# Redesigning a three-helix minibinder, edit by edit

## The target and its site

The target was a DUF4913 domain-containing protein from Nocardioidaceae, or possibly one domain of it. The binder was a minibinder of 63 residues.

Target sequence: MDPYGGYEATEESSSGPFQRDDLPGAVNWNLLLADEADYEWHDLDRWVKWLKTSHGLSPSIVPPFYYLHDELVWELSALHTHWLSCYHQTASPSAPIAWRRDFEDTKHRLRDWVAISGTRLDRDRPTRVTFWPGETPVVQPAEITIQDRDGHFEEFVRQDVQRRRRIEASVNSPLVG

Starting design: SEAEKLYLRAAILFALFKEGQARFLSKEEVIQIIEEIRERIREELGEDSPMFQAISEMLEEIQ

Computed backbone of the complex, before any changes:
């Protein structure tokens, strides 16, 4: 079973425990199928909650609405898969040290991104977009107030998965044959 | 099947790119990924397959 399935991963073509398919690769969010996106969002959110709690991170580094900001998602997703690799039983003893160093760098970038967005504990503002002279400005979404973060996250994931499912369905007619 | 999954990934990337939402990829990188998927489909199903033709149409539209 692959890591994007609805069940736990199983060993496949691996020749030993440290080569199991459950070792994470980088997540390219542009390529996820609907069921994979459902898995990856929940896996990321579970890990981000752990990270925030275990390291006492303030909302200025990991805000509750991080999933609304691609810059934060891609930073945290990369940090997550890096952690899984560095703390895997097959990793070299120096890998956790490297992860800790990279974590410090990531925290600086996260803080900068959060400052640009203006996101808060109880509300979210879209990341600011700068328009150069001569460009047509795009209307930005308004600031939103969020009182049930977990409920909002689940609806966000449902909408993203549904979008991917509609794309998948729209292209199946000439290919199923 | 593996080919169907690869085709669906190309379709998702293509749809995201058209909407301006393929994040952190240049147009050239999007094309490269879709071309790599098309080559994998050629190897499995051949150039006369509907999947190969559909991906080729995606590439023509991007370029």
């Amino acid at each position: 079973m692959d890591p994007y399935g609805g069940y736990e991963a199983t060993e496949e073509s691996s020749s030993g425990p440290f080569q199991r398919d459950d070792l994470p690769g980088a997540v390219n969010w542009n390529l996820l199928l609907a069921d994979e996106a459902d898995y990856e969002w929940h896996d990321l959110d579970r890990w981000v909650k752990w990270l925030k709690t275990s390291h006492g991170l303030s909302p200025s580094i990991v805000p509750p609405f991080y999933y609304l900001h691609d810059e934060l998602v891609w930073e945290l997703s990369a940090l997550h898969t890096h952690w899984l690799s560095c703390y895997h039983q097959t990793a070299s003893p120096s890998a956790p040290i490297a992860w800790r160093r990279d974590f410090e760098d990531t925290k600086h970038r996260l803080r900068d991104w959060v400052a640009i967005s203006g996101t808060r504990l109880d509300r979210d503002r879209p990341t600011r977009v700068t328009f150069w002279p001569g460009e047509t400005p795009v209307v930005q979404p308004a600031e939103i107030t969020i009182q049930d973060r977990d409920g909002h996250f689940e609806e966000f994931v449902r909408q993203d998965v549904q979008r991917r499912r509609r794309i998948e369905a729209s292209v199946n007619s000439p290919l199923v044959g | 099947s593996e080919a169907e999954k690869l085709y669906l990934r190309a379709a998702i990337l293509f749809a995201l790119f058209k909407e301006g939402q393929a994040r952190f990829l240049s147009k050239e990188e999007v094309i490269q990924i879709i071309e790599e998927i098309r080559e994998r489909i050629r190897e499995e199903l051949g150039e006369d397959s509907p999947m190969f033709q559909a991906i080729s149409e995606m590439l023509e539209e991007i370029q």

The site combined a loop, N28 to L33, with parts of several helices. It was chemically mixed. L31, L33, I167, V171 and L175 offered greasy surface, E36, D70, E71 and E168 carried negative charge, and R163 and R164 carried positive charge. The binder met it mostly with helix 1 and the loop that followed, while helices 2 and 3 added a few contacts.

The structures were modelled, and whether an edit helped, hurt or left binding unchanged was also computed, not measured. Each mutant below was compared with the parent, meaning the best design up to that point.

## Around the target's leucine-rich loop

The first mutant combined R to S at position 9, in helix 1, with P to D at position 50, in helix 3. Together they gave a predicted loss, so the parent stayed. In the parent, the binder's R9 side chain hydrogen-bonded to the backbone of the target's L31, lay against L33 and formed a salt bridge with E36. S9 kept the bond to L31 but lost the salt bridge, probably because serine is short and uncharged. Position 50 had only slight contact with the target before and after, though its share of the loss was not isolated.

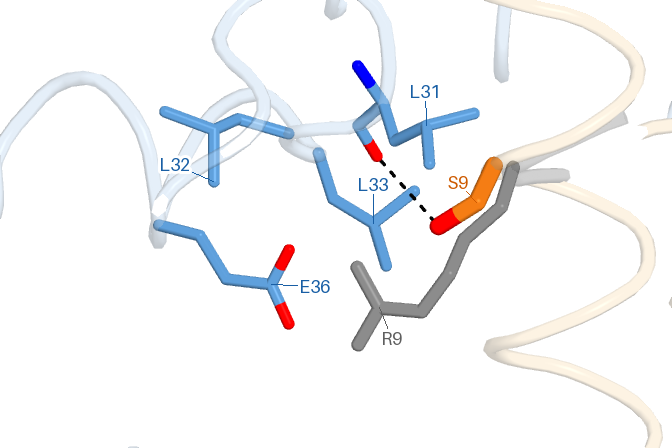
Close-up of R to S at position 9, with the old side chain in gray, the new one in orange and the target's L31, L32, L33 and E36 in blue. In every panel, a dashed line is a polar contact in that particular model; some don't hold up in repeat predictions, and the text doesn't count them.

The next mutant carried I to F at position 33, in helix 2. The edit was predicted to impair binding and was not kept. I33 had rested against the target's L31, whereas F33 made only a glancing contact with N28. The binder's M51, in helix 3, also lost its contact with L175. Phenylalanine is larger and flatter than isoleucine, and it may simply not have fitted the space beside L31.

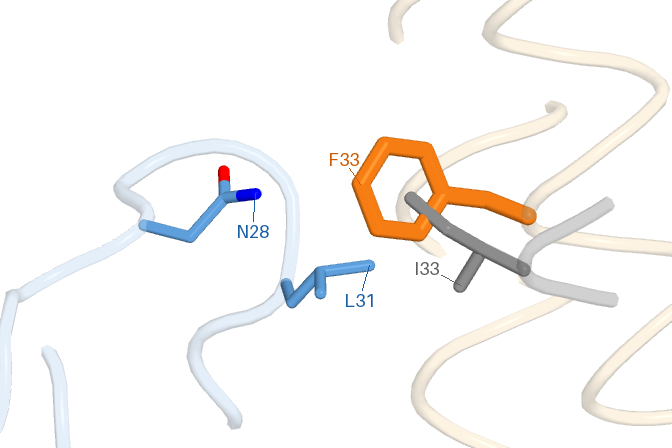
Close-up of I to F at position 33, with the target's N28 and L31.

Two neighbors in helix 1 then changed at once: L to I at position 8 and R to V at position 9. The result was a large predicted loss, and the parent was retained. L8 had packed against the target's E168, and R9 had made its bond to L31 and its salt bridge with E36. The model did not place the new side chains with confidence, so their contacts cannot be described. Valine has no charge to offer E36, which may have contributed, but this mutant could not divide the blame between the two positions.

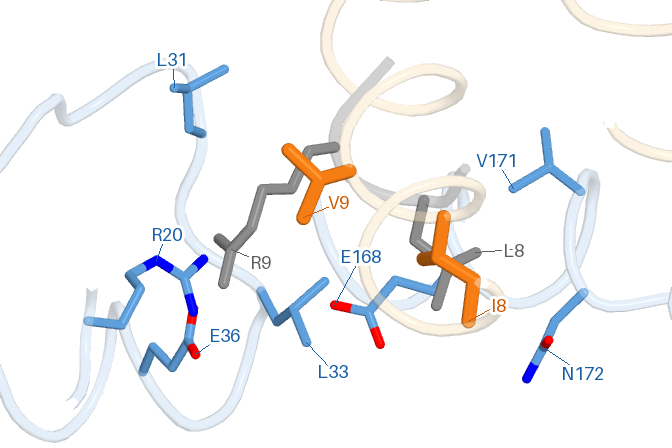
Close-up of R to V at position 9 and L to I at position 8, with the target's R20, L31, L33, E36, E168, V171 and N172.

R to E at position 9 was tried alone. It brought a predicted loss, and the parent again remained. This edit reversed the charge facing the target's E36, leaving two negative side chains close together where there had been a salt bridge. Repulsion between them is a likely reason. The binder's K5 did form a new salt bridge with E36, and L8 reached L33, but elsewhere R23 lost its salt bridge with E71 and L25 its contact with N30.

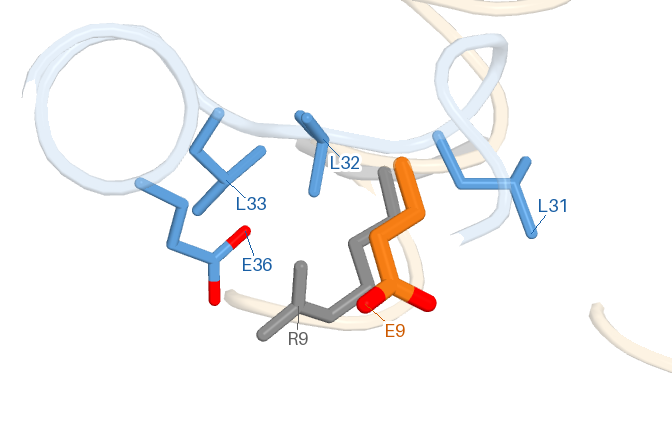
Close-up of R to E at position 9, with the target's L31, L32, L33 and E36.

## Along helix 1

In the middle of helix 1, I to W at position 12 produced a mutant predicted to bind about as well as the parent, which was kept. I12 had packed on the target's L33 and I167. W12 traded L33 for L31, R163 and R164, held on to I167, and hydrogen-bonded to the backbone of N30. Against those additions, the binder's R23 lost its salt bridge with E71 and M51 its contact with L175. Gains and losses may have offset each other.

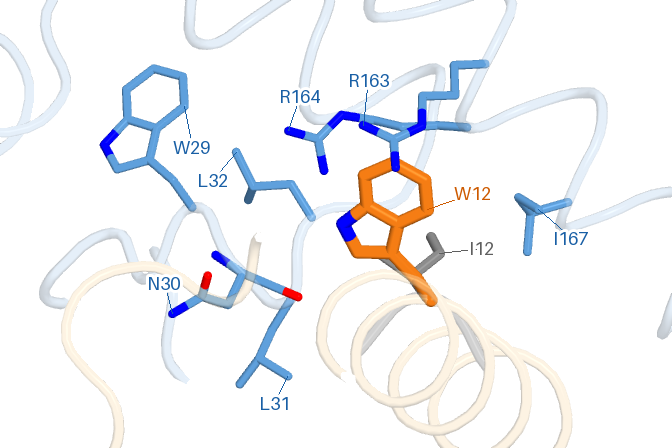
Close-up of I to W at position 12, with the target's W29, N30, L31, L32, R163, R164 and I167.

Another mutant paired E to R at position 4, near the start of helix 1, with L to F at position 16, farther along it. This pair gave a predicted gain, and both edits were carried into a new parent. L16 had touched only the target's N30, while F16 covered N30, R163, R164 and I167. The larger aromatic ring probably helped by covering more surface. Position 4 had brushed V176 as glutamate and had no lasting contact as arginine. That makes F16 the likelier contributor, but the two edits were never separated.

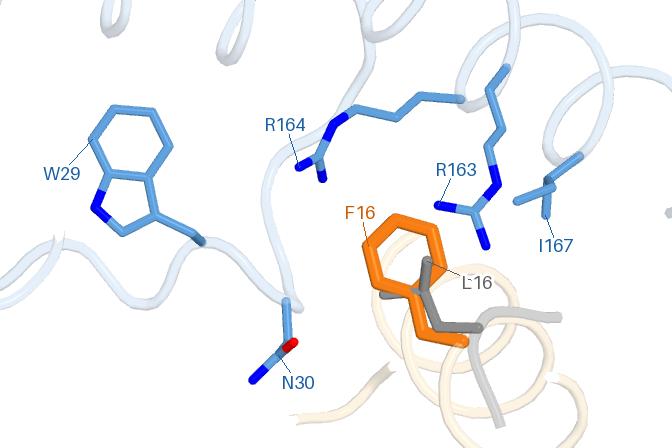
Close-up of L to F at position 16, with the target's W29, N30, R163, R164 and I167.

From this parent, R to L at position 4 was combined with R to Y at position 9. Binding was predicted to suffer, and neither edit was adopted. Position 4 had no lasting contact with the target in either form. Y9 still covered L31 and L33, added L32, and hydrogen-bonded to E36, yet it could not replace the salt bridge. Losing the positive charge beside E36 is a reasonable explanation, although the pair was tested only together.

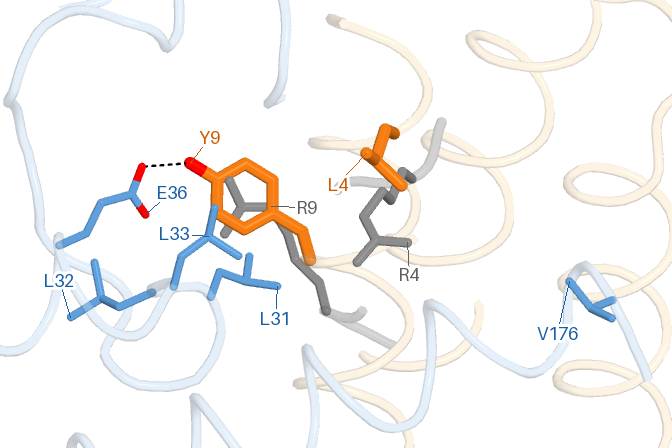
Close-up of R to Y at position 9 and R to L at position 4, with the target's L31, L32, L33, E36 and V176.

F to Y at position 16 added a single hydroxyl group to the new aromatic side chain. A predicted loss resulted, and F16 stayed in the parent. Y16 still packed on the target's R163, R164 and I167 and gained hydrogen bonds to D160 and R164, but its contact with N30 disappeared. On paper the new bonds look favorable, so the contacts alone do not account for the loss.

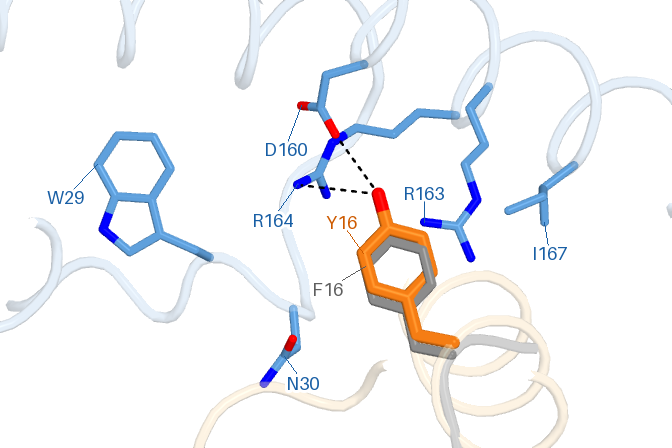
Close-up of F to Y at position 16, with the target's W29, N30, D160, R163, R164 and I167.

## Helix 1, its loop and helix 2

Y to W at position 7, in helix 1, was joined by L to A at position 25, in the loop after it. The pair made no clear predicted difference, and the parent was unchanged. W7 packed on the target's V171 just as Y7 had, one large aromatic side chain replacing another. A25 only grazed N30, where L25 had packed properly. The leucine's contact may have been worth little, unless the tryptophan made up for its loss.

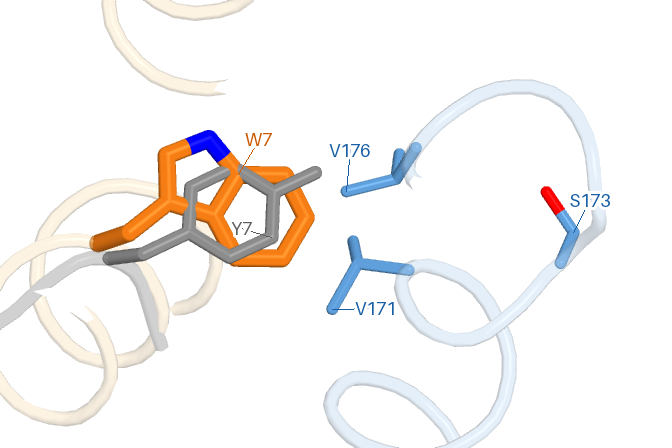
Close-up of Y to W at position 7, with the target's V171, S173 and V176.

E to D at position 36 fell in helix 2 of the binder and should not be confused with the target's own E36. Predicted binding was essentially level with that of the parent, which was retained. Neither side chain had a lasting contact with the target. Both are negatively charged and differ only slightly in length, so a neutral result is unsurprising.

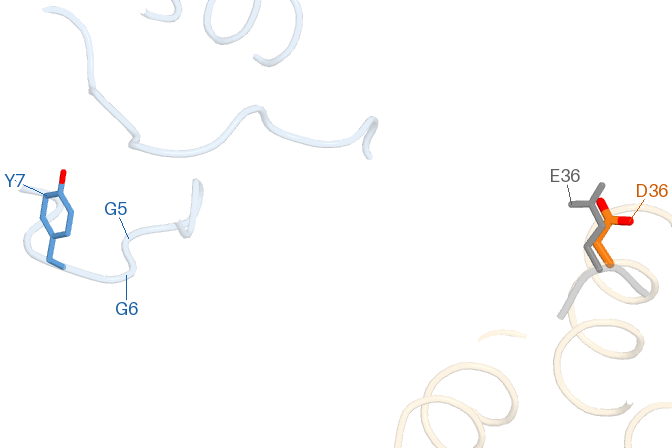
Close-up of E to D at position 36 of the binder, with the target's G5, G6 and Y7.

L to P at position 13, in the middle of helix 1, came next. It was predicted to impair binding, and the parent was kept. L13 had packed on the target's N30 and L31, and P13 retained only L31. Nearby, the binder's K5 gained a salt bridge with E36, while I12 added contacts with L31 and R164. Proline fits poorly inside a helix, so disturbance of helix 1 is a plausible cause that these extra contacts did not outweigh.

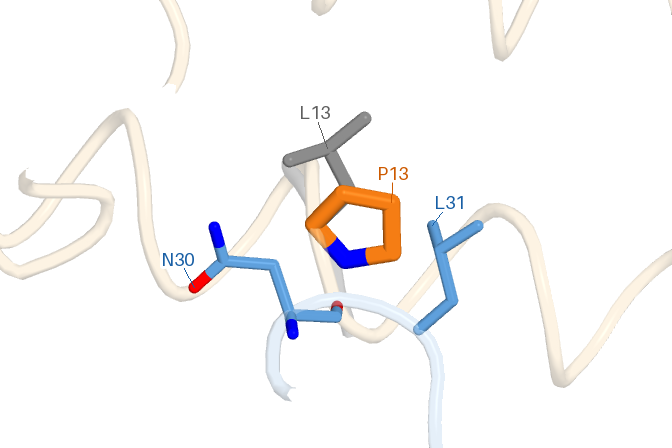
Close-up of L to P at position 13, with the target's N30 and L31.

The loop was revisited with L to I at position 25, this time as a lone edit. Predicted binding was about the same, and the parent stayed. L25 had packed on the target's N30, whereas I25 made only light contact with N28 and N30. Both side chains are greasy and of equal size, and the polar asparagine beside them probably gave neither much to gain.

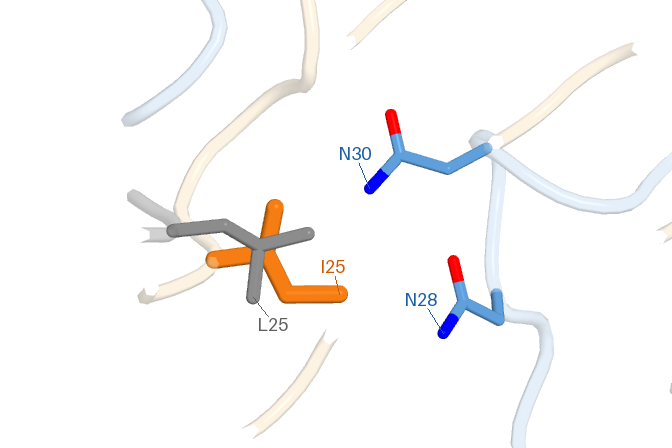
Close-up of L to I at position 25, with the target's N28 and N30.

I to T at position 12 put a smaller, more polar side chain in the middle of helix 1. Again there was little predicted change, and the edit was not carried forward. I12 had packed on the target's L33, I167 and E168. T12 touched N30, L32, L33, R164 and I167, but only lightly. Tryptophan had also been neutral here, so the position seemed tolerant of both size and polarity. The contacts do not show why losing firm packing cost so little.

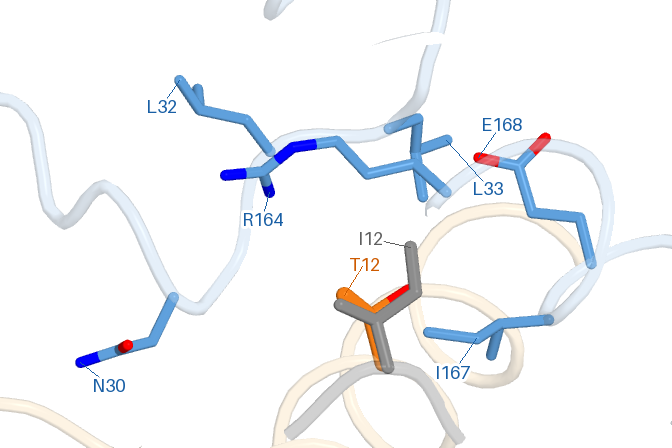
Close-up of I to T at position 12, with the target's N30, L32, L33, R164, I167 and E168.

## Helix 1 and the loop that follows

Q to D at position 21, in the loop just after helix 1, yielded a predicted gain and became part of the parent. Q21 had hydrogen-bonded to the target's R163. D21 packed on the same arginine and formed a salt bridge with it. Since this was the only edit, the gain belongs to it, and the likely reason is the negative charge placed beside a positive one.

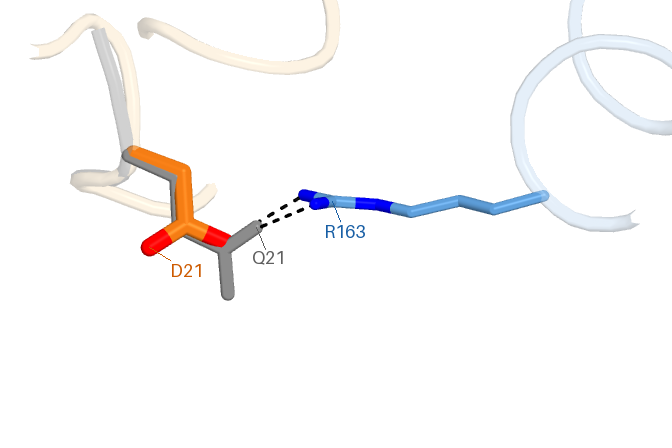
Close-up of Q to D at position 21, with the target's R163.

L to V at position 8, in helix 1, was also tested alone. A large predicted loss followed, and L8 was kept. V8 still packed on the target's E168 and even added L33, so the listed contacts do not explain the size of the drop. Valine is shorter than leucine and may have filled the space less well.

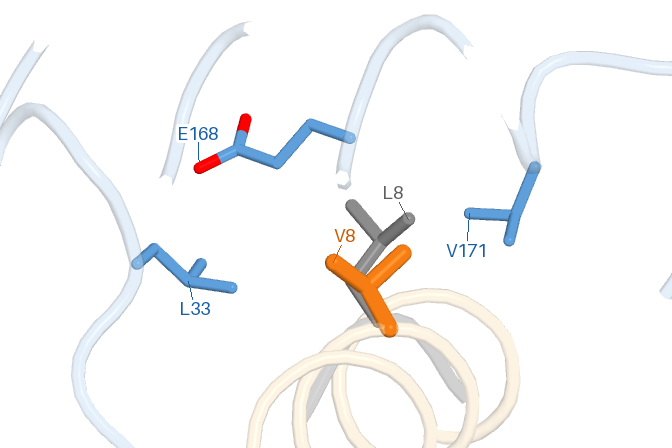
Close-up of L to V at position 8, with the target's L33, E168 and V171.

The following mutant joined E to W at position 19, near the end of helix 1, with R to L at position 23, in the loop. Predicted binding fell, and the parent was left as it was. W19 packed on the target's R163 and I167 but gave up E19's salt bridge with R163. L23 kept its backbone hydrogen bond to N30 and packed on D70 and W74, but the salt bridge between R23 and D70 was gone. Uncharged, greasy side chains had replaced charged ones at both places, which probably hurt, though the cost of each edit remains unknown.

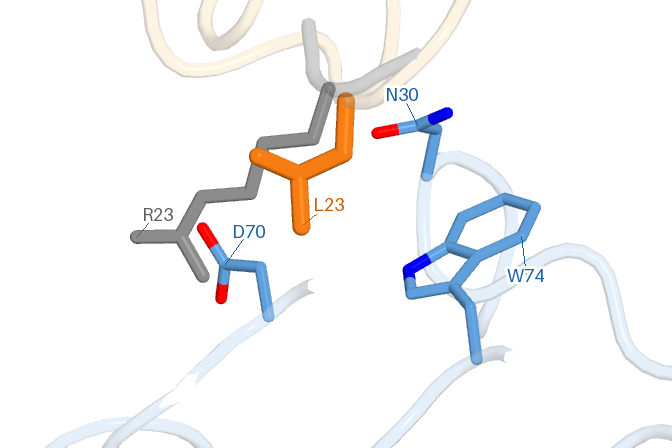
Close-up of R to L at position 23, with the target's N30, D70 and W74.

R to Q at position 23 changed the same loop residue on its own. The edit was predicted to improve binding, and Q23 entered the parent. The backbone hydrogen bond to the target's N30 was unaffected. The salt bridge with D70 was lost, but Q23 hydrogen-bonded to both D70 and W74 and packed on both. A polar, uncharged side chain apparently suited this spot, perhaps because it could serve the acidic and the aromatic neighbor together.

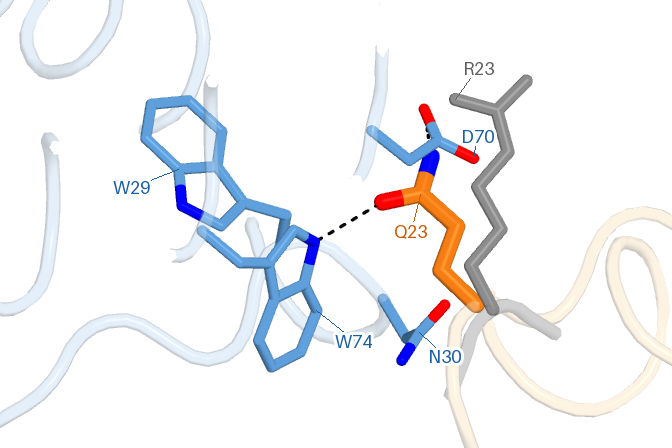
Close-up of R to Q at position 23, with the target's W29, N30, D70 and W74.

## Helix 1 beside R163 and N172

F to Y at position 16 was tried again, now in a parent carrying D21 and Q23. This time predicted binding was about equal, and F16 was retained. Y16 packed on the target's R163 and I167, losing N30 and R164, and the hydrogen bonds seen in the earlier tyrosine mutant did not appear. The same edit had looked harmful before, so its effect seemed to depend on the surrounding design. The contacts do not reveal how.

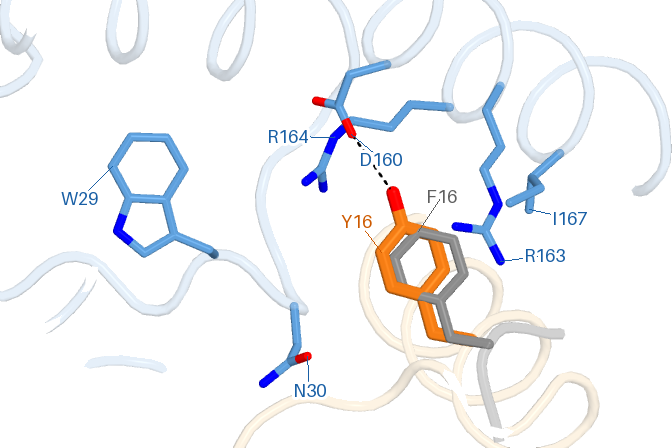
Close-up of F to Y at position 16 in the later parent, with the target's W29, N30, D160, R163, R164 and I167.

R to Y at position 4, near the start of helix 1, left predicted binding roughly where it was, and the parent stood. In this parent R4 hydrogen-bonded to the target's N172, and Y4 did the same. With that polar contact preserved, there was little reason to expect a large change.

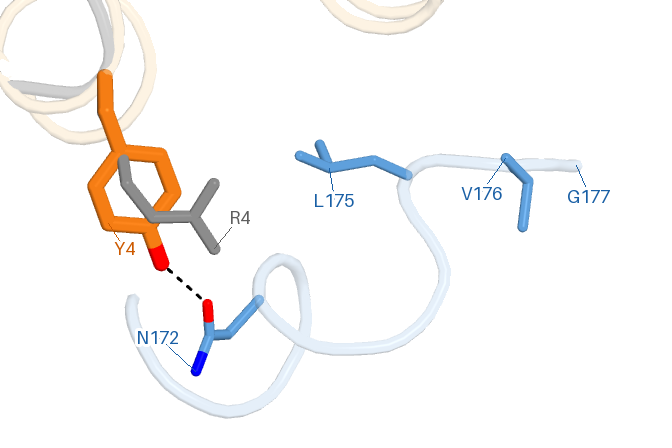
Close-up of R to Y at position 4, with the target's N172, L175, V176 and G177.

The best design overall was therefore the parent carrying R4, F16, D21 and Q23. Its predicted binding was far better than that of the starting design, and its interface was modelled with confidence.

Final design: SEARKLYLRAAILFAFFKEGDAQFLSKEEVIQIIEEIRERIREELGEDSPMFQAISEMLEEIQ

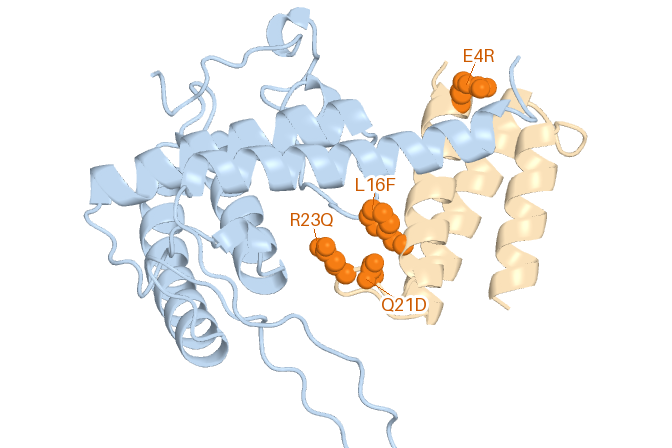
The whole final complex, with the target in pale blue, the binder in pale orange and the side chains that differ from the start as orange spheres.

## What this target wants from a binder

The predictions favored a helix 1 that pairs greasy contacts with well-placed charge. At position 9, arginine was the best choice tried, since it could reach the target's L31 and L33 while meeting E36 with a positive charge. Glutamate was predicted to be worse on its own, and serine, valine and tyrosine appeared only in losing pairs. Position 8 favored leucine: even valine alone brought a large predicted loss, and isoleucine fared badly alongside the valine at position 9.

Position 16 favored a broad aromatic side chain over N30, R163, R164 and I167, with the caution that phenylalanine arrived together with R4. Tyrosine there was harmful in one parent and neutral in another. At position 13, leucine was preferred and proline is best avoided inside the helix. Isoleucine suited position 33 better than the bulkier phenylalanine.

Near the target's R163, the predictions favored negative charge. Aspartate at position 21 showed this most clearly, and glutamate at position 19 fits the pattern, although its replacement was tested only alongside another edit. Position 23, beside D70 and W74, favored glutamine over arginine, while leucine there was part of a losing pair.

Other positions were more forgiving. Position 12 accepted tryptophan or threonine, position 25 accepted isoleucine, and position 4 accepted tyrosine in place of arginine, all with little predicted change. On these predictions, a designer would protect positions 8 and 9 first, match charge around E36 and R163, and use the tolerant positions for other needs.